# Changing a nanobody against a Microbacterium DUF222 protein

The target is a DUF222 domain-containing protein from an unclassified Microbacterium, possibly a single domain of it: MSTRPAAPRRRDTRSRGAVLRELERIRARIAALQAEELGLLARADAIAAEQTARVPSSAGREREMPLREMAAEVGTVLRRSDRVIQDRLHDATVLVTGFPATVAALRSGAIDTSHVR

The starting nanobody is: QVQLVETGGGLVQAGGSLRLSCAASGRTISTISMAWFRQAPGTEREFVALILRSGNTIYADSVKGRFVISRDNDKNMAYLQMNSLKSEDTAIYYCGAIVNYSNLLGGSADNPNYWGQGTQVTVSS

Predicted structure:
Amino acid sequence: MSTRPAAPRRRDTRSRGAVLRELERIRARIAALQAEELGLLARADAIAAEQTARVPSSAGREREMPLREMAAEVGTVLRRSDRVIQDRLHDATVLVTGFPATVAALRSGAIDTSHVR
Amino acid sequence: QVQLVETGGGLVQAGGSLRLSCAASGRTISTISMAWFRQAPGTEREFVALILRSGNTIYADSVKGRFVISRDNDKNMAYLQMNSLKSEDTAIYYCGAIVNYSNLLGGSADNPNYWGQGTQVTVSS
Repeated sequence: MSTRPAAPRRRDTRSRGAVLRELERIRARIAALQAEELGLLARADAIAAEQTARVPSSAGREREMPLREMAAEVGTVLRRSDRVIQDRLHDATVLVTGFPATVAALRSGAIDTSHVR
Repeated sequence: QVQLVETGGGLVQAGGSLRLSCAASGRTISTISMAWFRQAPGTEREFVALILRSGNTIYADSVKGRFVISRDNDKNMAYLQMNSLKSEDTAIYYCGAIVNYSNLLGGSADNPNYWGQGTQVTVSS
């Protein structure tokens, strides 16, 4: 029971600095992965859009099916509802195609993830 | 097919606040992204703020911490709350709408599909 380890306390300042540097590194990697995810979601949206373009404009509801199918499949992978995924597909397309500087800022870890969620 | 009308611009002293409104008609905004841009004389129009369909927001570095974009889907309105205003914020402010999946086929996200006519904001020092 007396596994009383002699924890080295004298290096707390160096350990503190190492932890802070590691946190910065981890946050940067998280942001980079989030930017990659946006790219993949935008690609999924583009695939659905290409499939929709092949559906006759007179087909009505059938024009919605490529997006719904893609969202359902992505939702299975990400464990999210179809509606949430449709929102994310749209968001990703907007960010990737129209706001590349903003995506680059996210990728670099300049995390202004916004308060609004 | 979307009409956007900005209101709430005006003259305000540096350090003051102003709230811009953007009334949308022709389409509900719950399925689209809304943005604010601004343009000062002799400059290119610049991005200010974006609120995504999901509700997430992105801001230009020059306004972070001072401006808040929001929307009220029930009223079909988007807003820009501008706090701690500086003379450099003087510009015509434009509301823009970025429509869903056809952005890849018809619209650019750098250039919203629809624009309002703009509202002047002047910040005196």

The site is mostly helical. Target Asp87, His90 and Asp91 form a polar patch beside the nonpolar Val94, Leu95 and loop residue Phe99, with Asp45 contributed by another helix. Numbering is sequential along each chain, not by an antibody scheme. Every change is in the nanobody, and each design is compared with its parent, the best so far. All structures and binding outcomes are computed predictions, with no measurement to confirm them.

Design 1. Thr31Ser + Ile58Ser ranks worse. In the parent, CDR1 Thr31 grazes target His90, and CDR2 Ile58 packs against target Leu95. Serine offers less nonpolar surface at both positions, but the variant cannot be placed reliably, so the cause is uncertain.

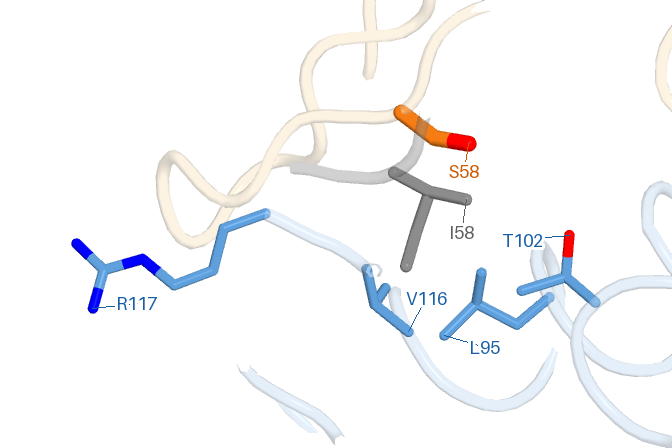
Ile58Ser near target Leu95 and Val116, with the old side chain gray, the new one orange and target residues blue. Throughout, dashed lines are the polar contacts of just the one model drawn; a bond that most other predictions lack is treated as absent in the text.

Design 2. Ser33Leu + Tyr101Phe + Asn103Ser + Leu104Trp is disfavored by the calculation, and no dependable complex emerges. Leucine cannot reproduce the hydrogen bond from CDR1 Ser33 to target His90. In CDR3, Tyr101 loses its hydroxyl near target Asp45, and tryptophan adds bulk where Leu104 meets target Thr93. Any of these could contribute.

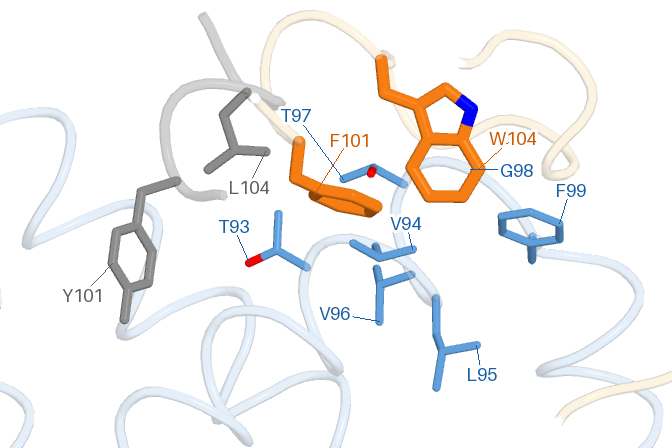
Tyr101Phe and Leu104Trp, overlaid on the parent's pose, near target Thr93 through Phe99.

Design 3. Leu52Glu + Asn100Asp ranks worse, with an uncertain binding position. CDR2 Leu52 normally rests against target Asp91, Val94 and Leu95, while Asn100 only brushes target His90. Glutamate probably suits this spot poorly, bringing negative charge to a greasy surface beside an acid.

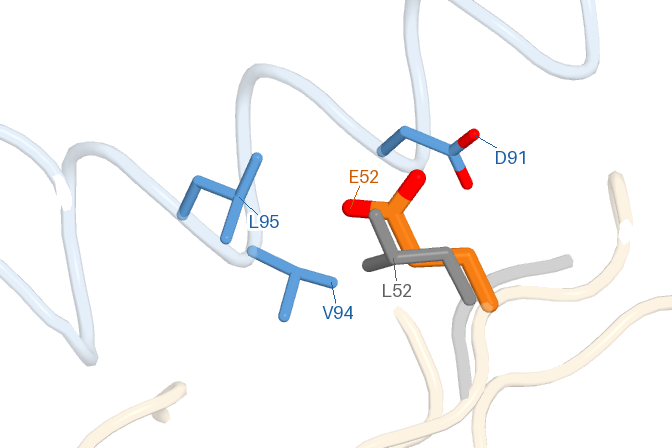
Leu52Glu, overlaid on the parent's pose, beside target Asp91, Val94 and Leu95.

Design 4. Asn103Arg + Asn111Leu is favored by the calculation and becomes the parent. Neither CDR3 asparagine has a lasting target contact, nor does the new arginine. Leu111 lightly touches target Val94, Thr97 and Gly98. Extra nonpolar surface may help, though such faint contacts explain little.

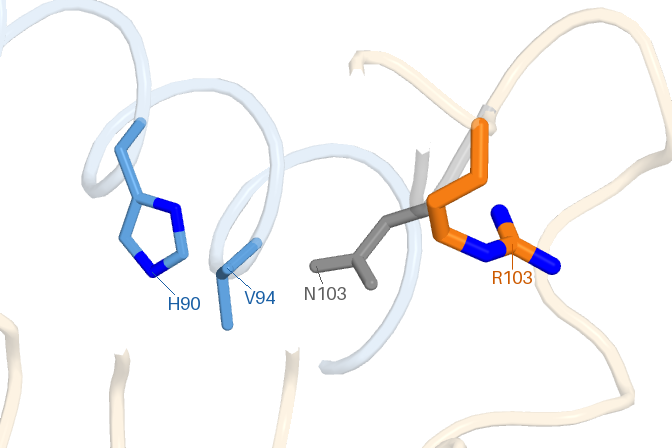
Asn103Arg with target His90 and Val94.

Design 5. Asn56Asp + Ile58Pro + Leu104Met ranks better, and all three changes carry forward. Asp56 loses a faint contact with target Val116, Pro58 only skims target Leu95, and position 104 has no persistent contact before or after. However, the nanobody shifts: its Phe37 and Ile98 reach target Phe99, and its Arg103 forms a salt bridge with target Asp45. The gain may come from this repositioning.

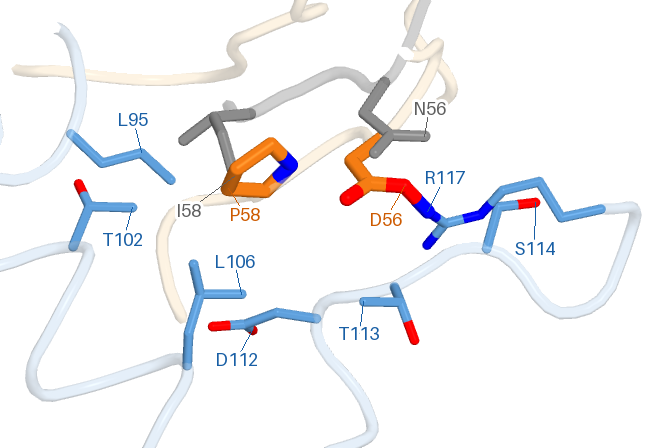
Ile58Pro and Asn56Asp near target Leu95, Thr102 and Arg117.

Design 6. Ser33Arg + Ser54His + Ser102Thr is strongly disfavored and yields no trustworthy pose. The parent's Ser33 hydrogen-bonds to target His90, and its CDR2 Ser54 to target Asp91, while Ser102 hardly meets the target. Larger side chains plausibly crowd those two close polar contacts.

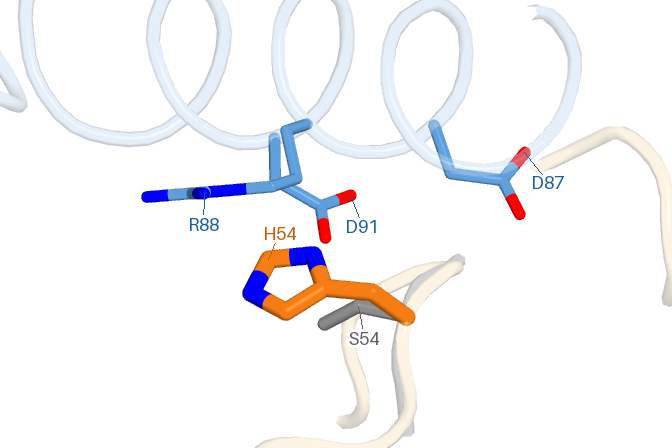
Ser54His, overlaid on the parent's pose, near target Asp87, Arg88 and Asp91.

Design 7. Asp56Asn + Pro58Leu + Arg103Pro + Ser108Leu ranks worse. The pose moves, Asn56 hydrogen-bonds to target Arg117, and both leucines pack against target Phe99. Yet Pro103 gives up the salt bridge to target Asp45, and nanobody Phe37 and Ile98 lose their packing. These losses, or proline's constraint on CDR3, may outweigh the additions.

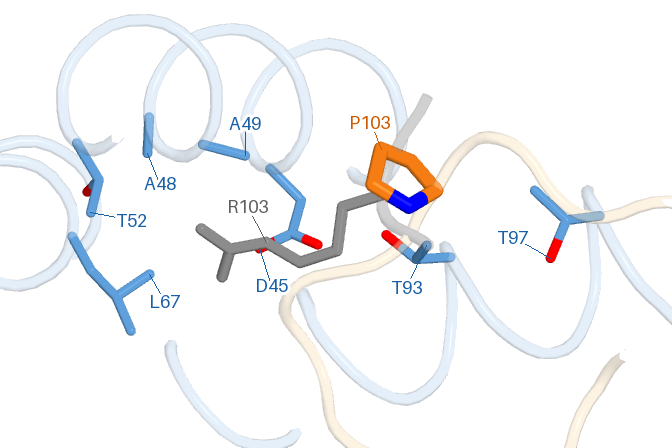
Arg103Pro near target Asp45, Ala49 and Thr93.

Design 8. Ser30Arg + Pro58Leu + Gly106Arg + Ser108Leu ranks better and is the new parent. CDR1 position 30, previously out of contact, now forms a salt bridge with target Asp87, despite lying against the like-charged target Arg83. Two glancing contacts become real packing: Leu58 on target Leu95, Phe99 and Val116, and Leu108 on target Gly98 and Phe99. Arg106 finds no steady partner.

As the pose shifts, nanobody Arg53 and Tyr101 gain hydrogen bonds to target His90 and Asp45 respectively, and Leu105 meets target Thr97. The Arg103 bridge and the packing of Phe37 and Ile98 on target Phe99 disappear. Both leucines also appear in design 7, so their value seems to depend on the accompanying changes.

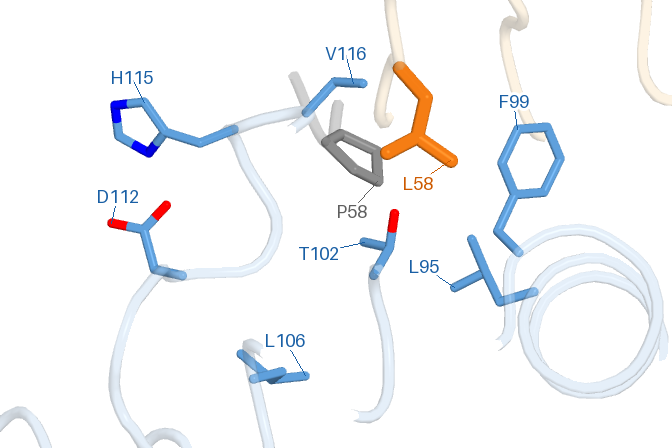
Pro58Leu among target Leu95, Phe99 and Val116.

Design 9. Arg30Tyr + Leu52Gln + Arg103Lys ranks far worse, and its placement is unresolved. Tyrosine cannot keep the salt bridge to target Asp87, and glutamine puts a polar group where Leu52 covers target Val94 and Leu95. Both seem likelier causes than lysine, which keeps the charge of Arg103 beside target Ala46.

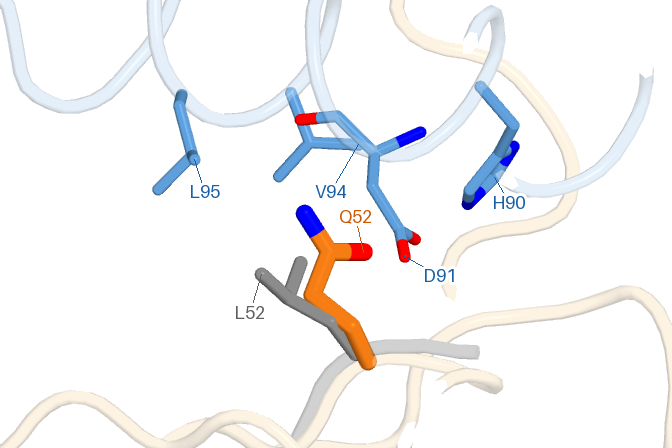
Leu52Gln, overlaid on the parent's pose, near target Asp91, Val94 and Leu95.

Design 10. The calculation disfavors Asp56Asn + Ile98Val. Position 56 stays out of contact, and CDR3 Val98 brushes target His90 and Val94 just as isoleucine does. Nanobody Arg53 trades its hydrogen bond with target His90 for packing on target Gln86, so the cost may be indirect.

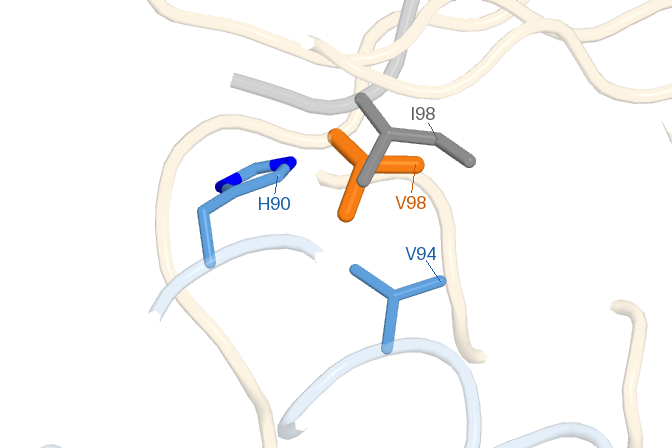
Ile98Val beside target His90 and Val94.

Design 11. Ser33Phe + Leu52Trp + Ser54Thr + Tyr59Ile is heavily disfavored, with no reliable complex. Three changes enlarge residues that sit against the target helix from His90 to Leu95, whereas Tyr59 has no stable contact. Crowding is a reasonable inference, and phenylalanine also lacks the hydrogen-bonding hydroxyl of Ser33.

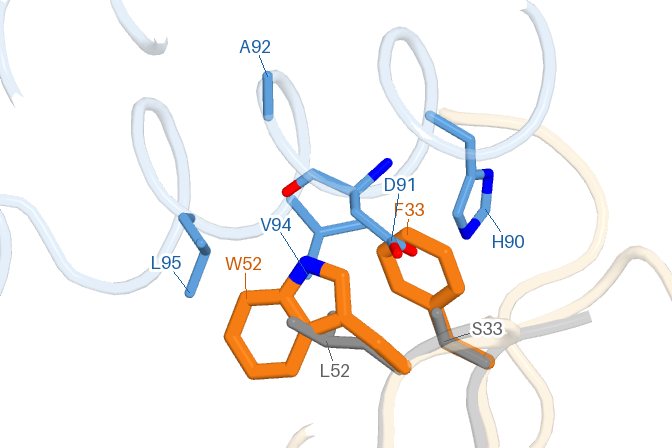
Leu52Trp and Ser33Phe, overlaid on the parent's pose, near target His90, Asp91, Val94 and Leu95.

Design 12. Arg30Ser + Ser33Ala + Met104Leu + Leu105Ala ranks worse. Ser30 loses the bridge to target Asp87, Ala33 loses the hydrogen bond to target His90, and Ala105 scarcely reaches target Thr97. Position 104 remains uninvolved. The bonds from nanobody Arg53 to target His90 and from Tyr101 to target Asp45 also vanish, suggesting that shorter side chains loosen the surrounding network.

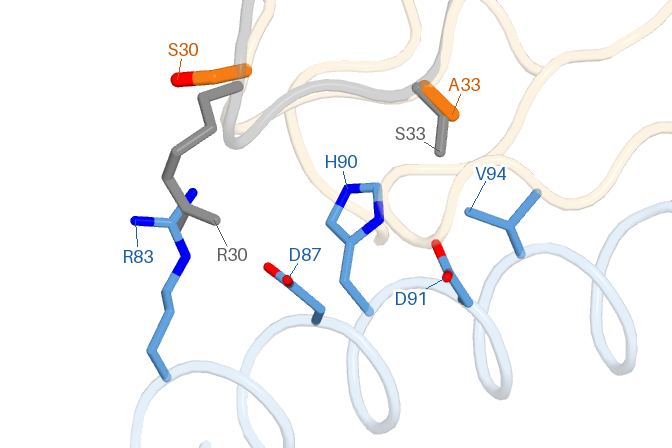
Ser33Ala and Arg30Ser near target Arg83, Asp87 and His90.

Design 13. Arg30Tyr + Leu58Tyr + Leu108Gly + Leu111Val ranks much worse. Tyr30 leaves target Asp87, and in a shifted pose Tyr58 packs on target Leu95, Thr102 and Thr113. All three replaced leucines pack on target Phe99 in the parent, and none of their successors does, which probably accounts for part of the drop. The same two hydrogen bonds are lost as in design 12.

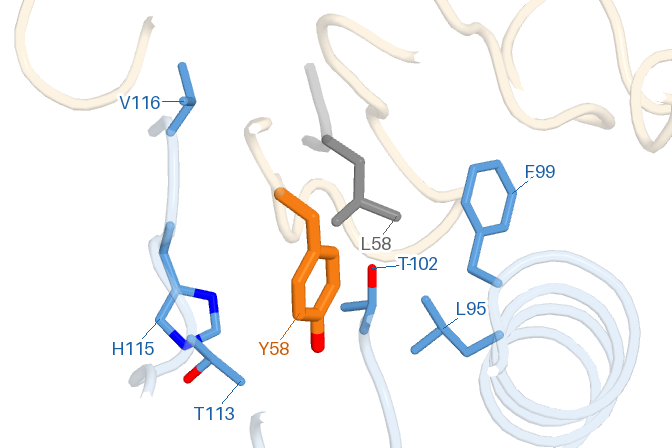
Leu58Tyr among target Leu95, Phe99, Thr102 and Thr113.

Design 14. The calculation strongly disfavors Thr31Tyr + Leu52Tyr + Leu105Thr and cannot settle on a pose. Tyrosine adds bulk at Thr31, which grazes target His90, and at Leu52, which may have little room against target Val94 and Leu95. Threonine also shortens the side chain that packs on target Thr97.

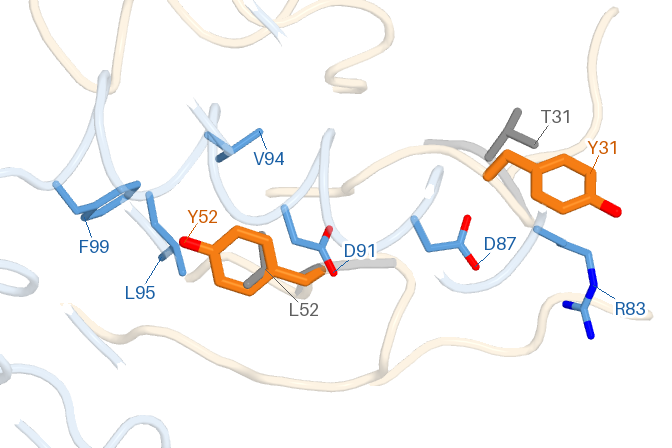
Leu52Tyr and Thr31Tyr, overlaid on the parent's pose, near target Asp87, Asp91, Val94 and Leu95.

Design 15. Ser33Asn + Arg103Tyr ranks far worse and has no dependable pose. Asparagine can hydrogen-bond, but may be too large to replace serine against target His90. Tyrosine removes a positive charge where Arg103 touches target Ala46, next to acidic Asp45. The two effects cannot be separated.

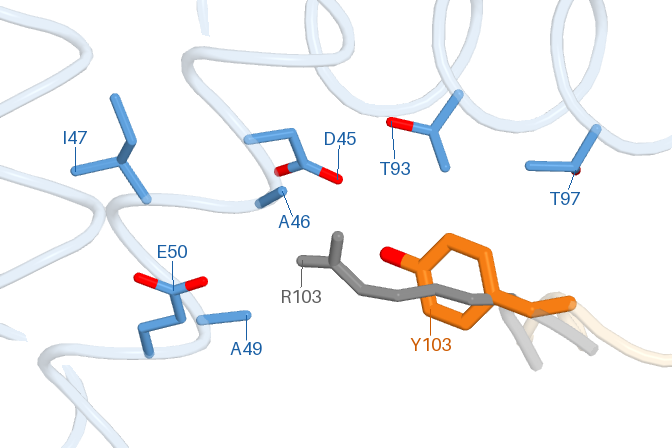
Arg103Tyr near target Asp45, Ala46 and Ala49.

Design 16. Arg30Lys + Leu52Val + Tyr59Trp + Leu105Pro is strongly disfavored. Lys30 stays near target Arg83 without bridging to Asp87, probably leaving repulsion uncompensated. Val52 keeps target Asp91 but no longer packs on Val94 or Leu95. Trp59 merely brushes target His115, and Pro105 retains target Thr97. Even conservative changes can lose contacts.

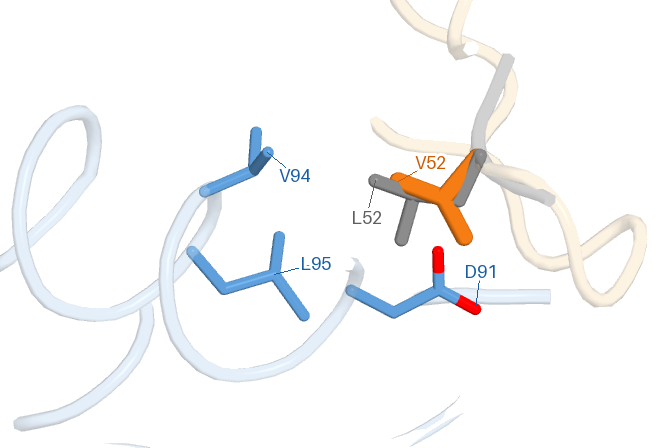
Leu52Val beside target Asp91, Val94 and Leu95.

Design 17. Thr57Gly + Tyr59Asn + Val99Thr ranks worse. CDR2 position 57 grazes target Val116 before and after, Asn59 now does too, and CDR3 position 99 still skims target His90. The contacts do not explain the decline, which might reflect weaker support for the loops.

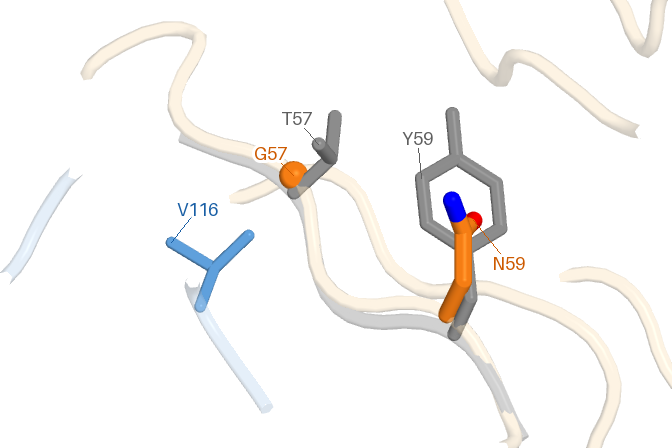
Thr57Gly and Tyr59Asn near target Val116.

Design 8 is the best overall and ranks far better than the start, with moderate confidence in its predicted interface. It carries Ser30Arg + Asn56Asp + Ile58Leu + Asn103Arg + Leu104Met + Gly106Arg + Ser108Leu + Asn111Leu.

Its sequence is: QVQLVETGGGLVQAGGSLRLSCAASGRTIRTISMAWFRQAPGTEREFVALILRSGDTLYADSVKGRFVISRDNDKNMAYLQMNSLKSEDTAIYYCGAIVNYSRMLRGLADLPNYWGQGTQVTVSS

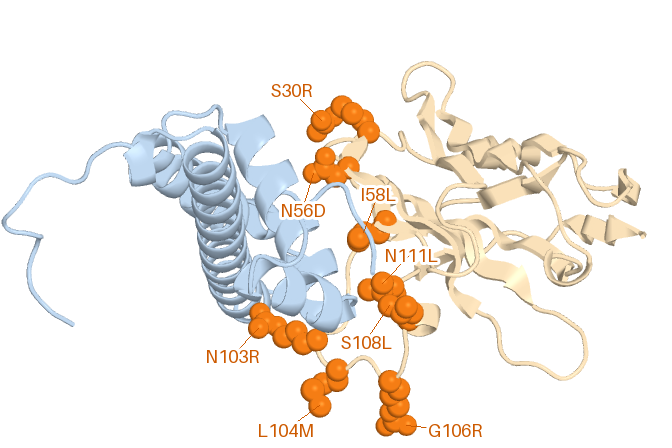
The final complex, with the target pale blue, the nanobody pale orange and side chains that differ from the start as orange spheres.

No change is tested alone, so the lessons are inferences. On the polar patch, the predictions favor nanobody Arg30 and Arg53 pairing with target Asp87, and small hydrogen-bonding serines at 33 and 54 facing target His90 and Asp91. Nanobody Tyr101 supplies a hydrogen bond to target Asp45.

On the nonpolar patch, they favor leucine at nanobody position 52 against target Val94 and Leu95. Leucines at 58, 108 and 111 join framework Phe47 and Leu50 around target Phe99, and Leu105 covers target Thr97.

The predictions argue against designs that enlarge Ser33 or Ser54, make Leu52 polar, aromatic or shorter, give up the Arg30 salt bridge, or uncover target Phe99.